The target was nucleoid-associated protein HLPCO_001609.

Target sequence: MNPQMLRKLQKMQKDMAKAQKELDESVFEATAGGGMVKVEVKGNREILSLDIDKDAIDPEDKDILQDTILAAINDAMRQIEEASSDVMGSFTGGMGMPGLF

Starting nanobody, numbered sequentially: EVQLVESGGGLVKPGGSLRLSCAASGFFLFLYSMAWFRQAPGKEREFVSKIRTSGSTDYADSVKGRFTISRDNAKNSLYLQMNSLRAEDTAVYYCARLSRASPDSVDIWGQGTLVTVSS

Backbone model:
Amino acid sequence: MNPQMLRKLQKMQKDMAKAQKELDESVFEATAGGGMVKVEVKGNREILSLDIDKDAIDPEDKDILQDTILAAINDAMRQIEEASSDVMGSFTGGMGMPGLF
Amino acid sequence: EVQLVESGGGLVKPGGSLRLSCAASGFFLFLYSMAWFRQAPGKEREFVSKIRTSGSTDYADSVKGRFTISRDNAKNSLYLQMNSLRAEDTAVYYCARLSRASPDSVDIWGQGTLVTVSS
């Protein structure tokens, strides 16, 4: 492997590691129930916050609240999967890290 | 190397329109909340608009209904469409990447692009 190709490979590997770290640290938010439930989830799937509007809490309808929370969490997880696919697609497609070049 | 480069500023008559662009390099723009700020001569830099990772948006009251923030993930670019421009919109406009640790604080600033609204 010539030196120029080796440097390009090493740069690509370094950029992929950086992109993965930035994805893992990114924060994705989602809402459900018309904004009654809001979640924030890191790209590494750590759930950072769950905010439930007081008006969404009804002891007679706990199943509705549970479903609404699940919907918000799953929406955030779907956003993370889409972002991960887009990042990986940039590298597998040969584009790599976004640049002005 | 992380960089934000704004373009599209210029001179426009009141009531006119401009579209600002911000090209991001060294990171994936869609992984961050992104914002526009502006600074008029002799004034402090002020918030204009933000777009979150989800695509949801916020606007300062002074620009609601006239300005639209958007992004193009394939071009790794952020945009600000400015309609019905007024003299008080004259400012240097800055593209900004918002901090993950403190979402209302700016992590990276662009160099700015000047918008002048004048007869």

Nothing was tested in an assay; all structures and effects on binding were computed.

The first mutant was F30R+S54A+S56V. Binder F30 had rested against target A83, D86 and V87, while binder S54 hydrogen-bonded to target E29 and binder S56 grazed it. Benchmarked against the starting design, the mutant ranked lower for predicted binding and was dropped. R30 formed a salt bridge with target D86 but missed V87, and binder positions 53 and 54 lost their hydrogen bonds. These losses may have outweighed the new charge pair.

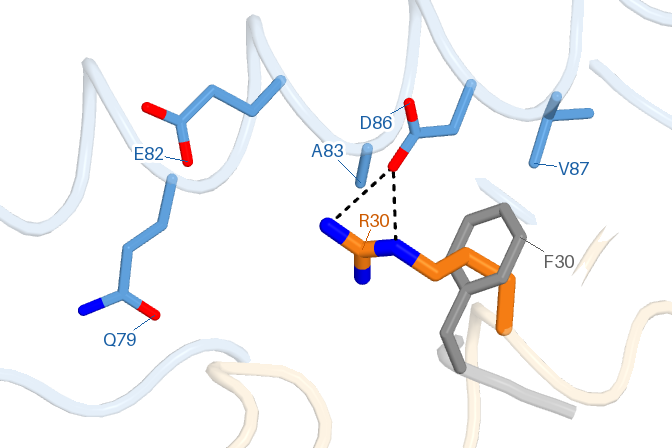
F30R (old side chain gray, new orange) with target A83, D86 and V87 (blue). Dashes in these pictures mark polar contacts in a single prediction; only those that persist from model to model count as bonds in the text.

L31F enlarged a CDR1 leucine that had touched target E22, L23 and S26. Given this mutation, binding was expected to be greatly diminished, and the starting design was retained. The mutant could not be placed reliably on the target, so contacts offered no explanation.

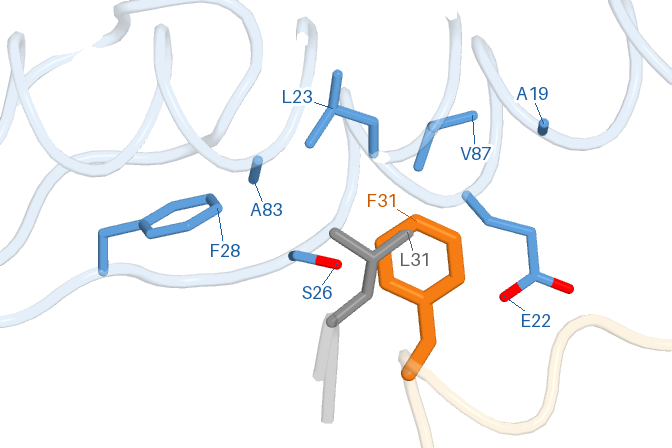
L31F with target E22, L23, S26 and V87.

S54G+R100K+A101R altered CDR2 and CDR3. Binder S54 had hydrogen-bonded to target E29, and binder R100 to target E22, E25 and S26, whereas A101 had no stable partner. The predicted consequence was strengthened binding, and this mutant became the working design. G54 gave up the E29 bond, K100 kept most of the arginine's contacts, and R101 remained free. Binder L31 now reached target V87, suggesting a better fit of CDR1, although no single mutation could be credited.

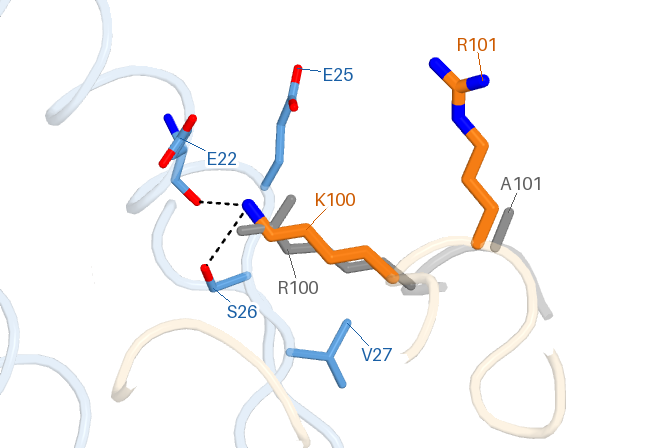
R100K+A101R with target E22, E25, S26 and V27.

In F28M+S56H, the replaced phenylalanine had lain among target A19, V87, S90, F91, M97 and P98, and the serine had brushed target E29. When binding was modelled, the mutant bound far less strongly than the working design. M28 retained only target A19, V87 and F91, and H56 scarcely reached target Q79. Loss of the ring's broad nonpolar surface was the likelier cause.

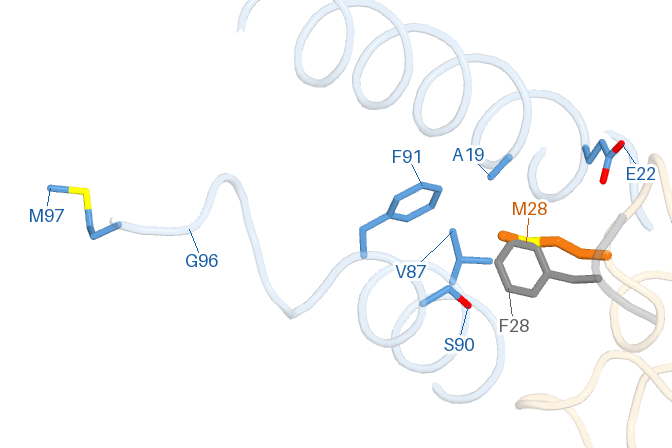
F28M with target A19, V87, F91 and M97.

T53W replaced a threonine that had hydrogen-bonded to the backbone of target V27 and leaned on target F28. The mutation was expected to weaken the complex greatly. No dependable binding geometry emerged; tryptophan lacks the hydroxyl and may have been too bulky beside this strand.

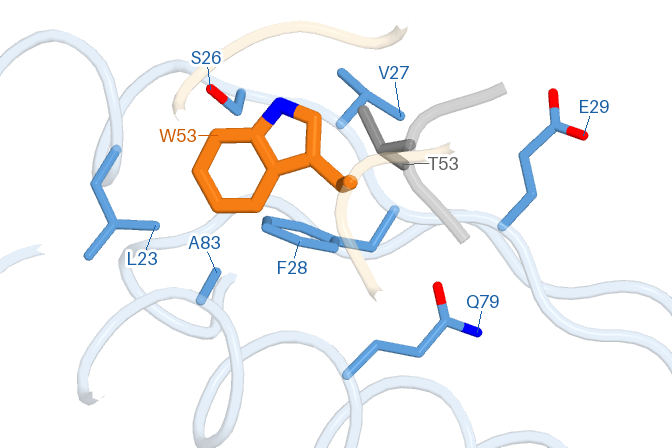
T53W with target V27, F28, E29 and Q79.

F30R alone changed the phenylalanine lying against A83, D86 and V87 of a target helix. Compared with the working design, this mutant ranked higher for predicted binding and was carried forward. R30 preserved that packing and added a salt bridge to target D86, while binder F28 gained contacts with target K18 and E22. Arginine probably suited the site because its aliphatic stem could cover nonpolar residues while its tip met the acid.

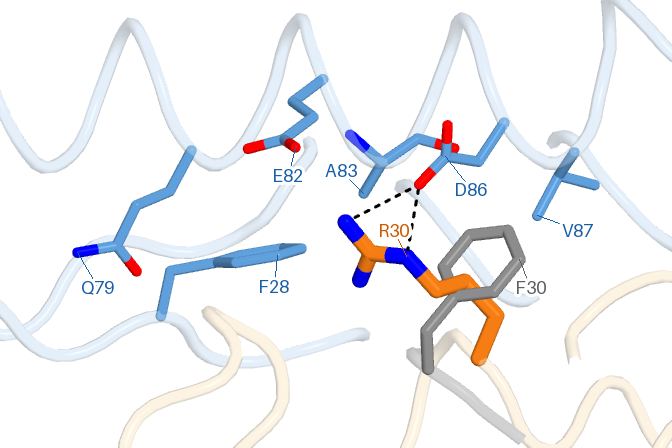
F30R with target A83, D86 and V87.

G26L+T53Y changed a glycine whose backbone had hydrogen-bonded to target K18, together with the threonine beside target V27 and F28. Given this pair, the model expected sharply diminished binding. The mutant's placement was uncertain. Crowding by an aromatic residue at position 53 would agree with T53W, but G26L could also have contributed.

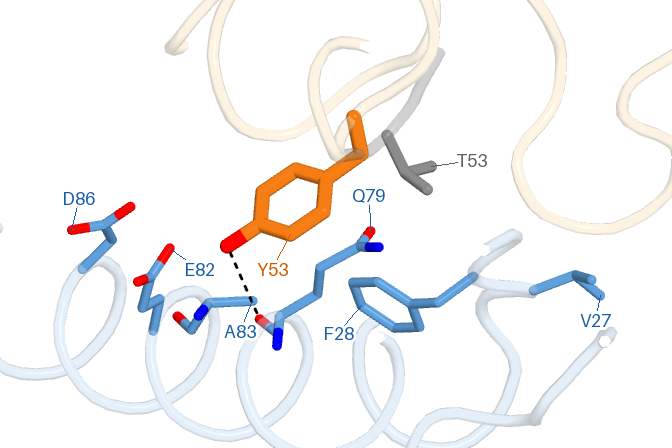
T53Y with target V27, F28 and Q79.

K100R restored arginine in place of a lysine that by then formed a salt bridge with target E25. The computed consequence was essentially preserved binding, and lysine was kept. R100 still touched target E25 but traded the salt bridge for a hydrogen bond to the backbone of target E22, apparently an even exchange.

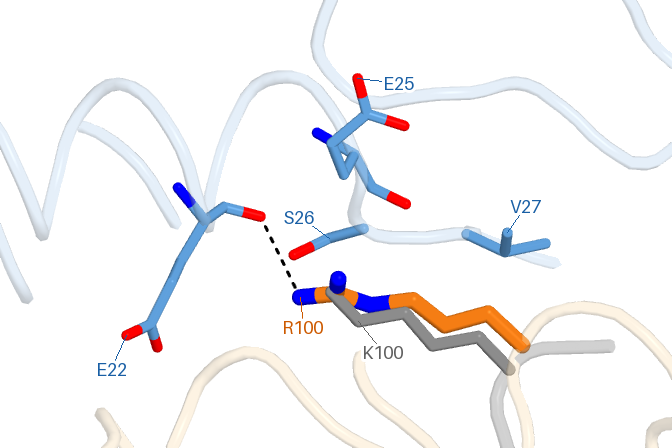
K100R with target E22, E25 and S26.

G26L+F28Y+R30I altered CDR1, where G26 had bonded to target K18, binder F28 had contacted target K18, A19, E22, V87, F91 and P98, and R30 had paired with target D86. The mutant was predicted to bind much less strongly than the working design. L26 turned to target P98 and L100, Y28 lost target K18, E22 and F91, and I30 lost the salt bridge and target V87. The cost was plausibly shared.

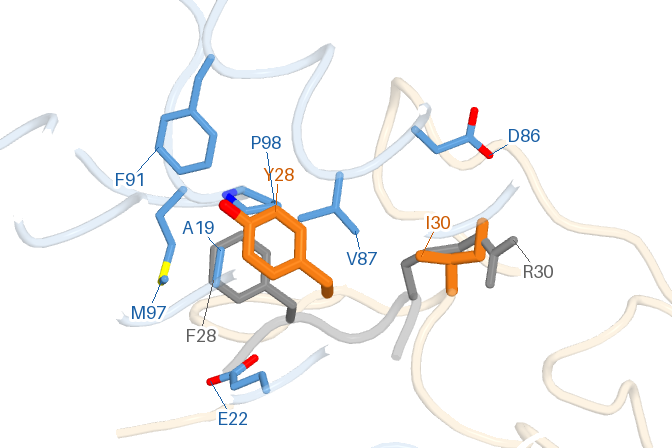
F28Y+R30I with target A19, D86, V87 and F91.

R30G removed the side chain spanning target A83, D86 and V87. This was expected to weaken the complex. G30 made no lasting contact, the nanobody shifted, and binder F28 parted from target K18 and E22. The arginine thus seemed to help position the loop as well as supply its own contacts.

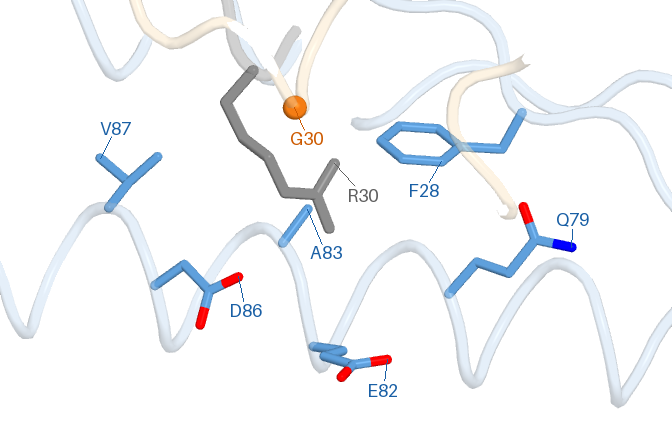
R30G with target A83, D86 and V87.

In G26F+F27Y+R52H, the original residues had respectively hydrogen-bonded to target K18, grazed target E22 and formed a salt bridge with target E29. Against the working design, the mutant ranked far lower for predicted binding. Its contacts could not be assigned with confidence. Histidine, shorter and mostly neutral, might have failed to pair with E29, but the cause remained unresolved.

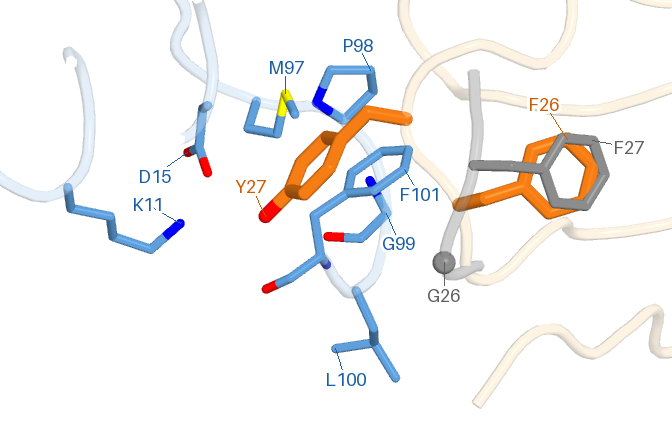
G26F+F27Y, overlaid on the working design's pose, with target D15, M97, P98 and L100.

F28N+G54S replaced the ring lying against target A19, V87 and F91, and a glycine that had skimmed target F28 and Q79. With these mutations, binding was expected to be greatly diminished. N28 engaged only target E22, S54 made glancing contacts, and the nanobody moved. New hydrogen bonds to E22 apparently could not replace the hydrophobic packing.

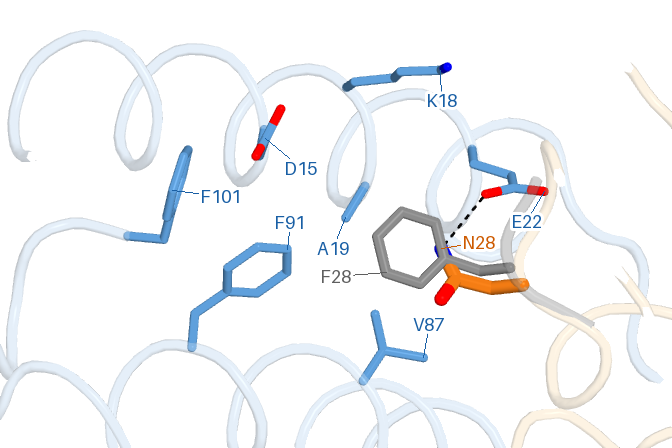
F28N with target A19, E22, V87 and F91.

G26M added a side chain where the binder backbone had bonded to target K18. The predicted result was roughly preserved binding, and glycine stayed. M26 made the same bond, which presumably depended little on the side chain.

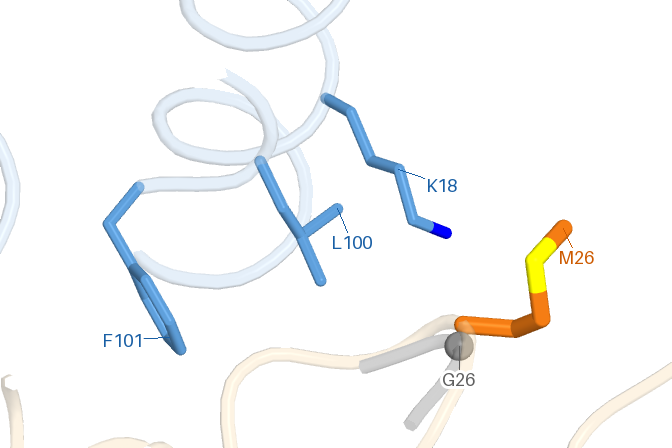
G26M with target K18, L100 and F101.

R30F+G54S+R101A restored starting residues. Binder R30 had paired with target D86, whereas G54 and R101 had contributed little direct contact. In the model, this mutant bound far less strongly than the working design. F30 kept the helix packing without the salt bridge, S54 regained its bond to target E29, and binder F28 lost target K18 and E22. The earlier single mutation F30R suggested that position 30 explained at least part of the decline.

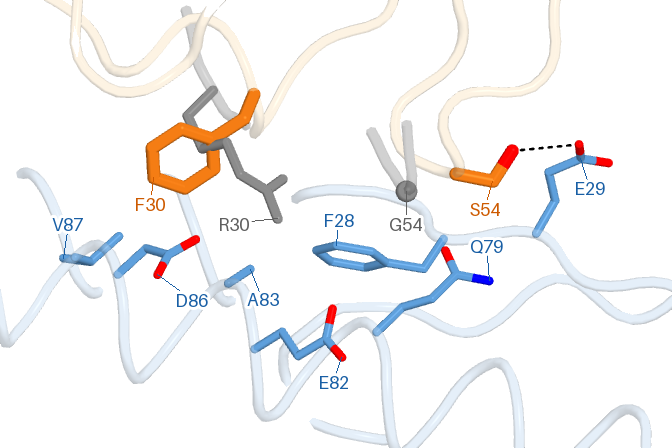
R30F+G54S with target E29, A83, D86 and V87.

L31I substituted an isomer for the leucine touching target E22, L23 and V87. The mutation was expected to weaken the complex. I31 no longer reached target V87, and binder F28 again lost target K18 and E22. Branching nearer the backbone probably left the side chain less able to span the two target helices.

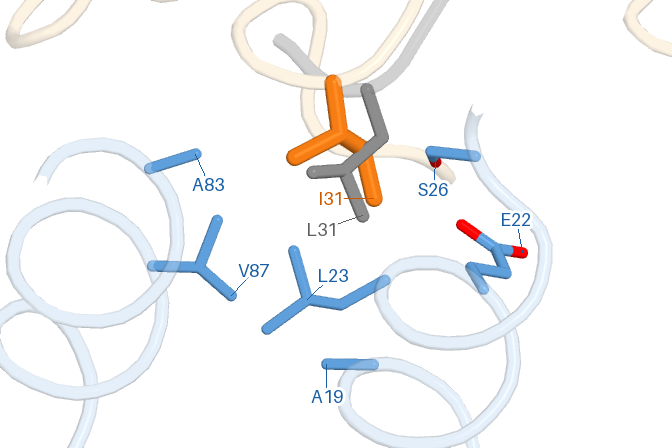
L31I with target E22, L23 and V87.

F28L+R30L put leucines in place of the ring beside target A19, V87 and F91 and the arginine paired with target D86. Benchmarked against the working design, it ranked far lower for computed binding. L28 touched target V87, M97 and L100 but left A19 and F91, while L30 lacked both the salt bridge and the V87 contact. Hydrophobicity alone seemed insufficient for this pair of positions.

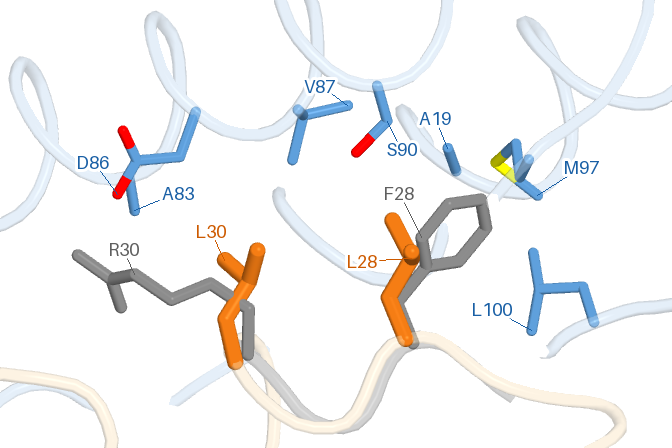
F28L+R30L with target A19, D86, V87 and M97.

G26D+L31F changed the glycine bonded to target K18 and the leucine contacting target E22, L23, S26 and V87. Given these mutations, the model expected improved binding, and both were kept. D26 maintained the backbone bond. F31 lost the bond to S26 but spread across target A19, E22, L23, A83 and V87, while binder R101 gained packing with target V27 and L48 and a salt bridge to target E40. The ring probably filled the space between the helices more completely. Because L31F alone had fared badly in the starting design, any benefit apparently depended on G26D, the mutations adopted in between, or both.

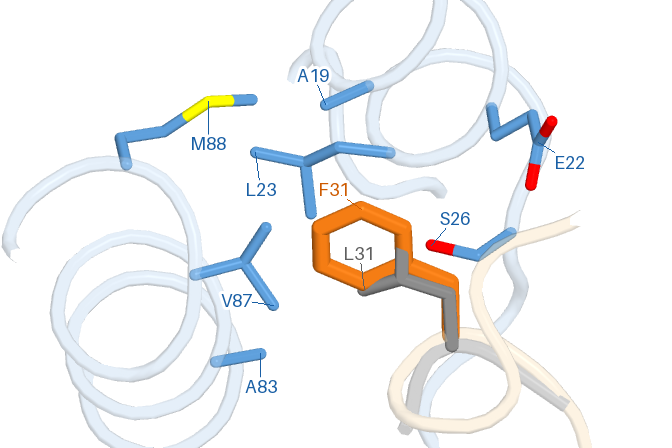
L31F with target A19, E22, L23, A83 and V87.

The best design carried G26D+F30R+L31F+S54G+R100K+A101R. It ranked far above the start for predicted binding, with a confidently modelled interface.

Final sequence: EVQLVESGGGLVKPGGSLRLSCAASDFFLRFYSMAWFRQAPGKEREFVSKIRTGGSTDYADSVKGRFTISRDNAKNSLYLQMNSLRAEDTAVYYCARLSKRSPDSVDIWGQGTLVTVSS

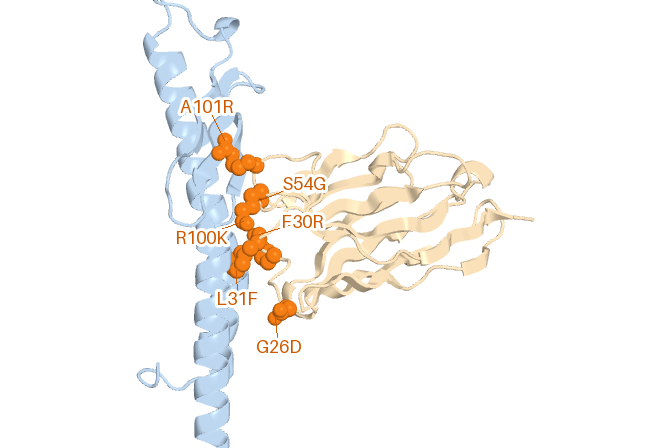
The final complex, with the target pale blue, the binder pale orange and side chains differing from the start as orange spheres.

Overall, the predictions favored a CDR1 that covered the nonpolar faces of the target helices. This meant phenylalanine at binder position 28 against target A19, V87 and F91, arginine at 30 to combine packing with a salt bridge to target D86, and a hydrophobic residue at 31 reaching target V87, with phenylalanine favored only in the final context. Around this core, the preferred design had a small threonine at 53 bonded to the target strand, and basic residues at 52, 100 and 101 facing target E29, E25 and E40. Binder position 100 accepted lysine or arginine, and position 26 kept its backbone bond as glycine, methionine or aspartate. The predictions disfavored large aromatics at 53, glycine at 30 and isoleucine at 31, as well as every mutant that replaced binder F28, although that residue was never changed alone.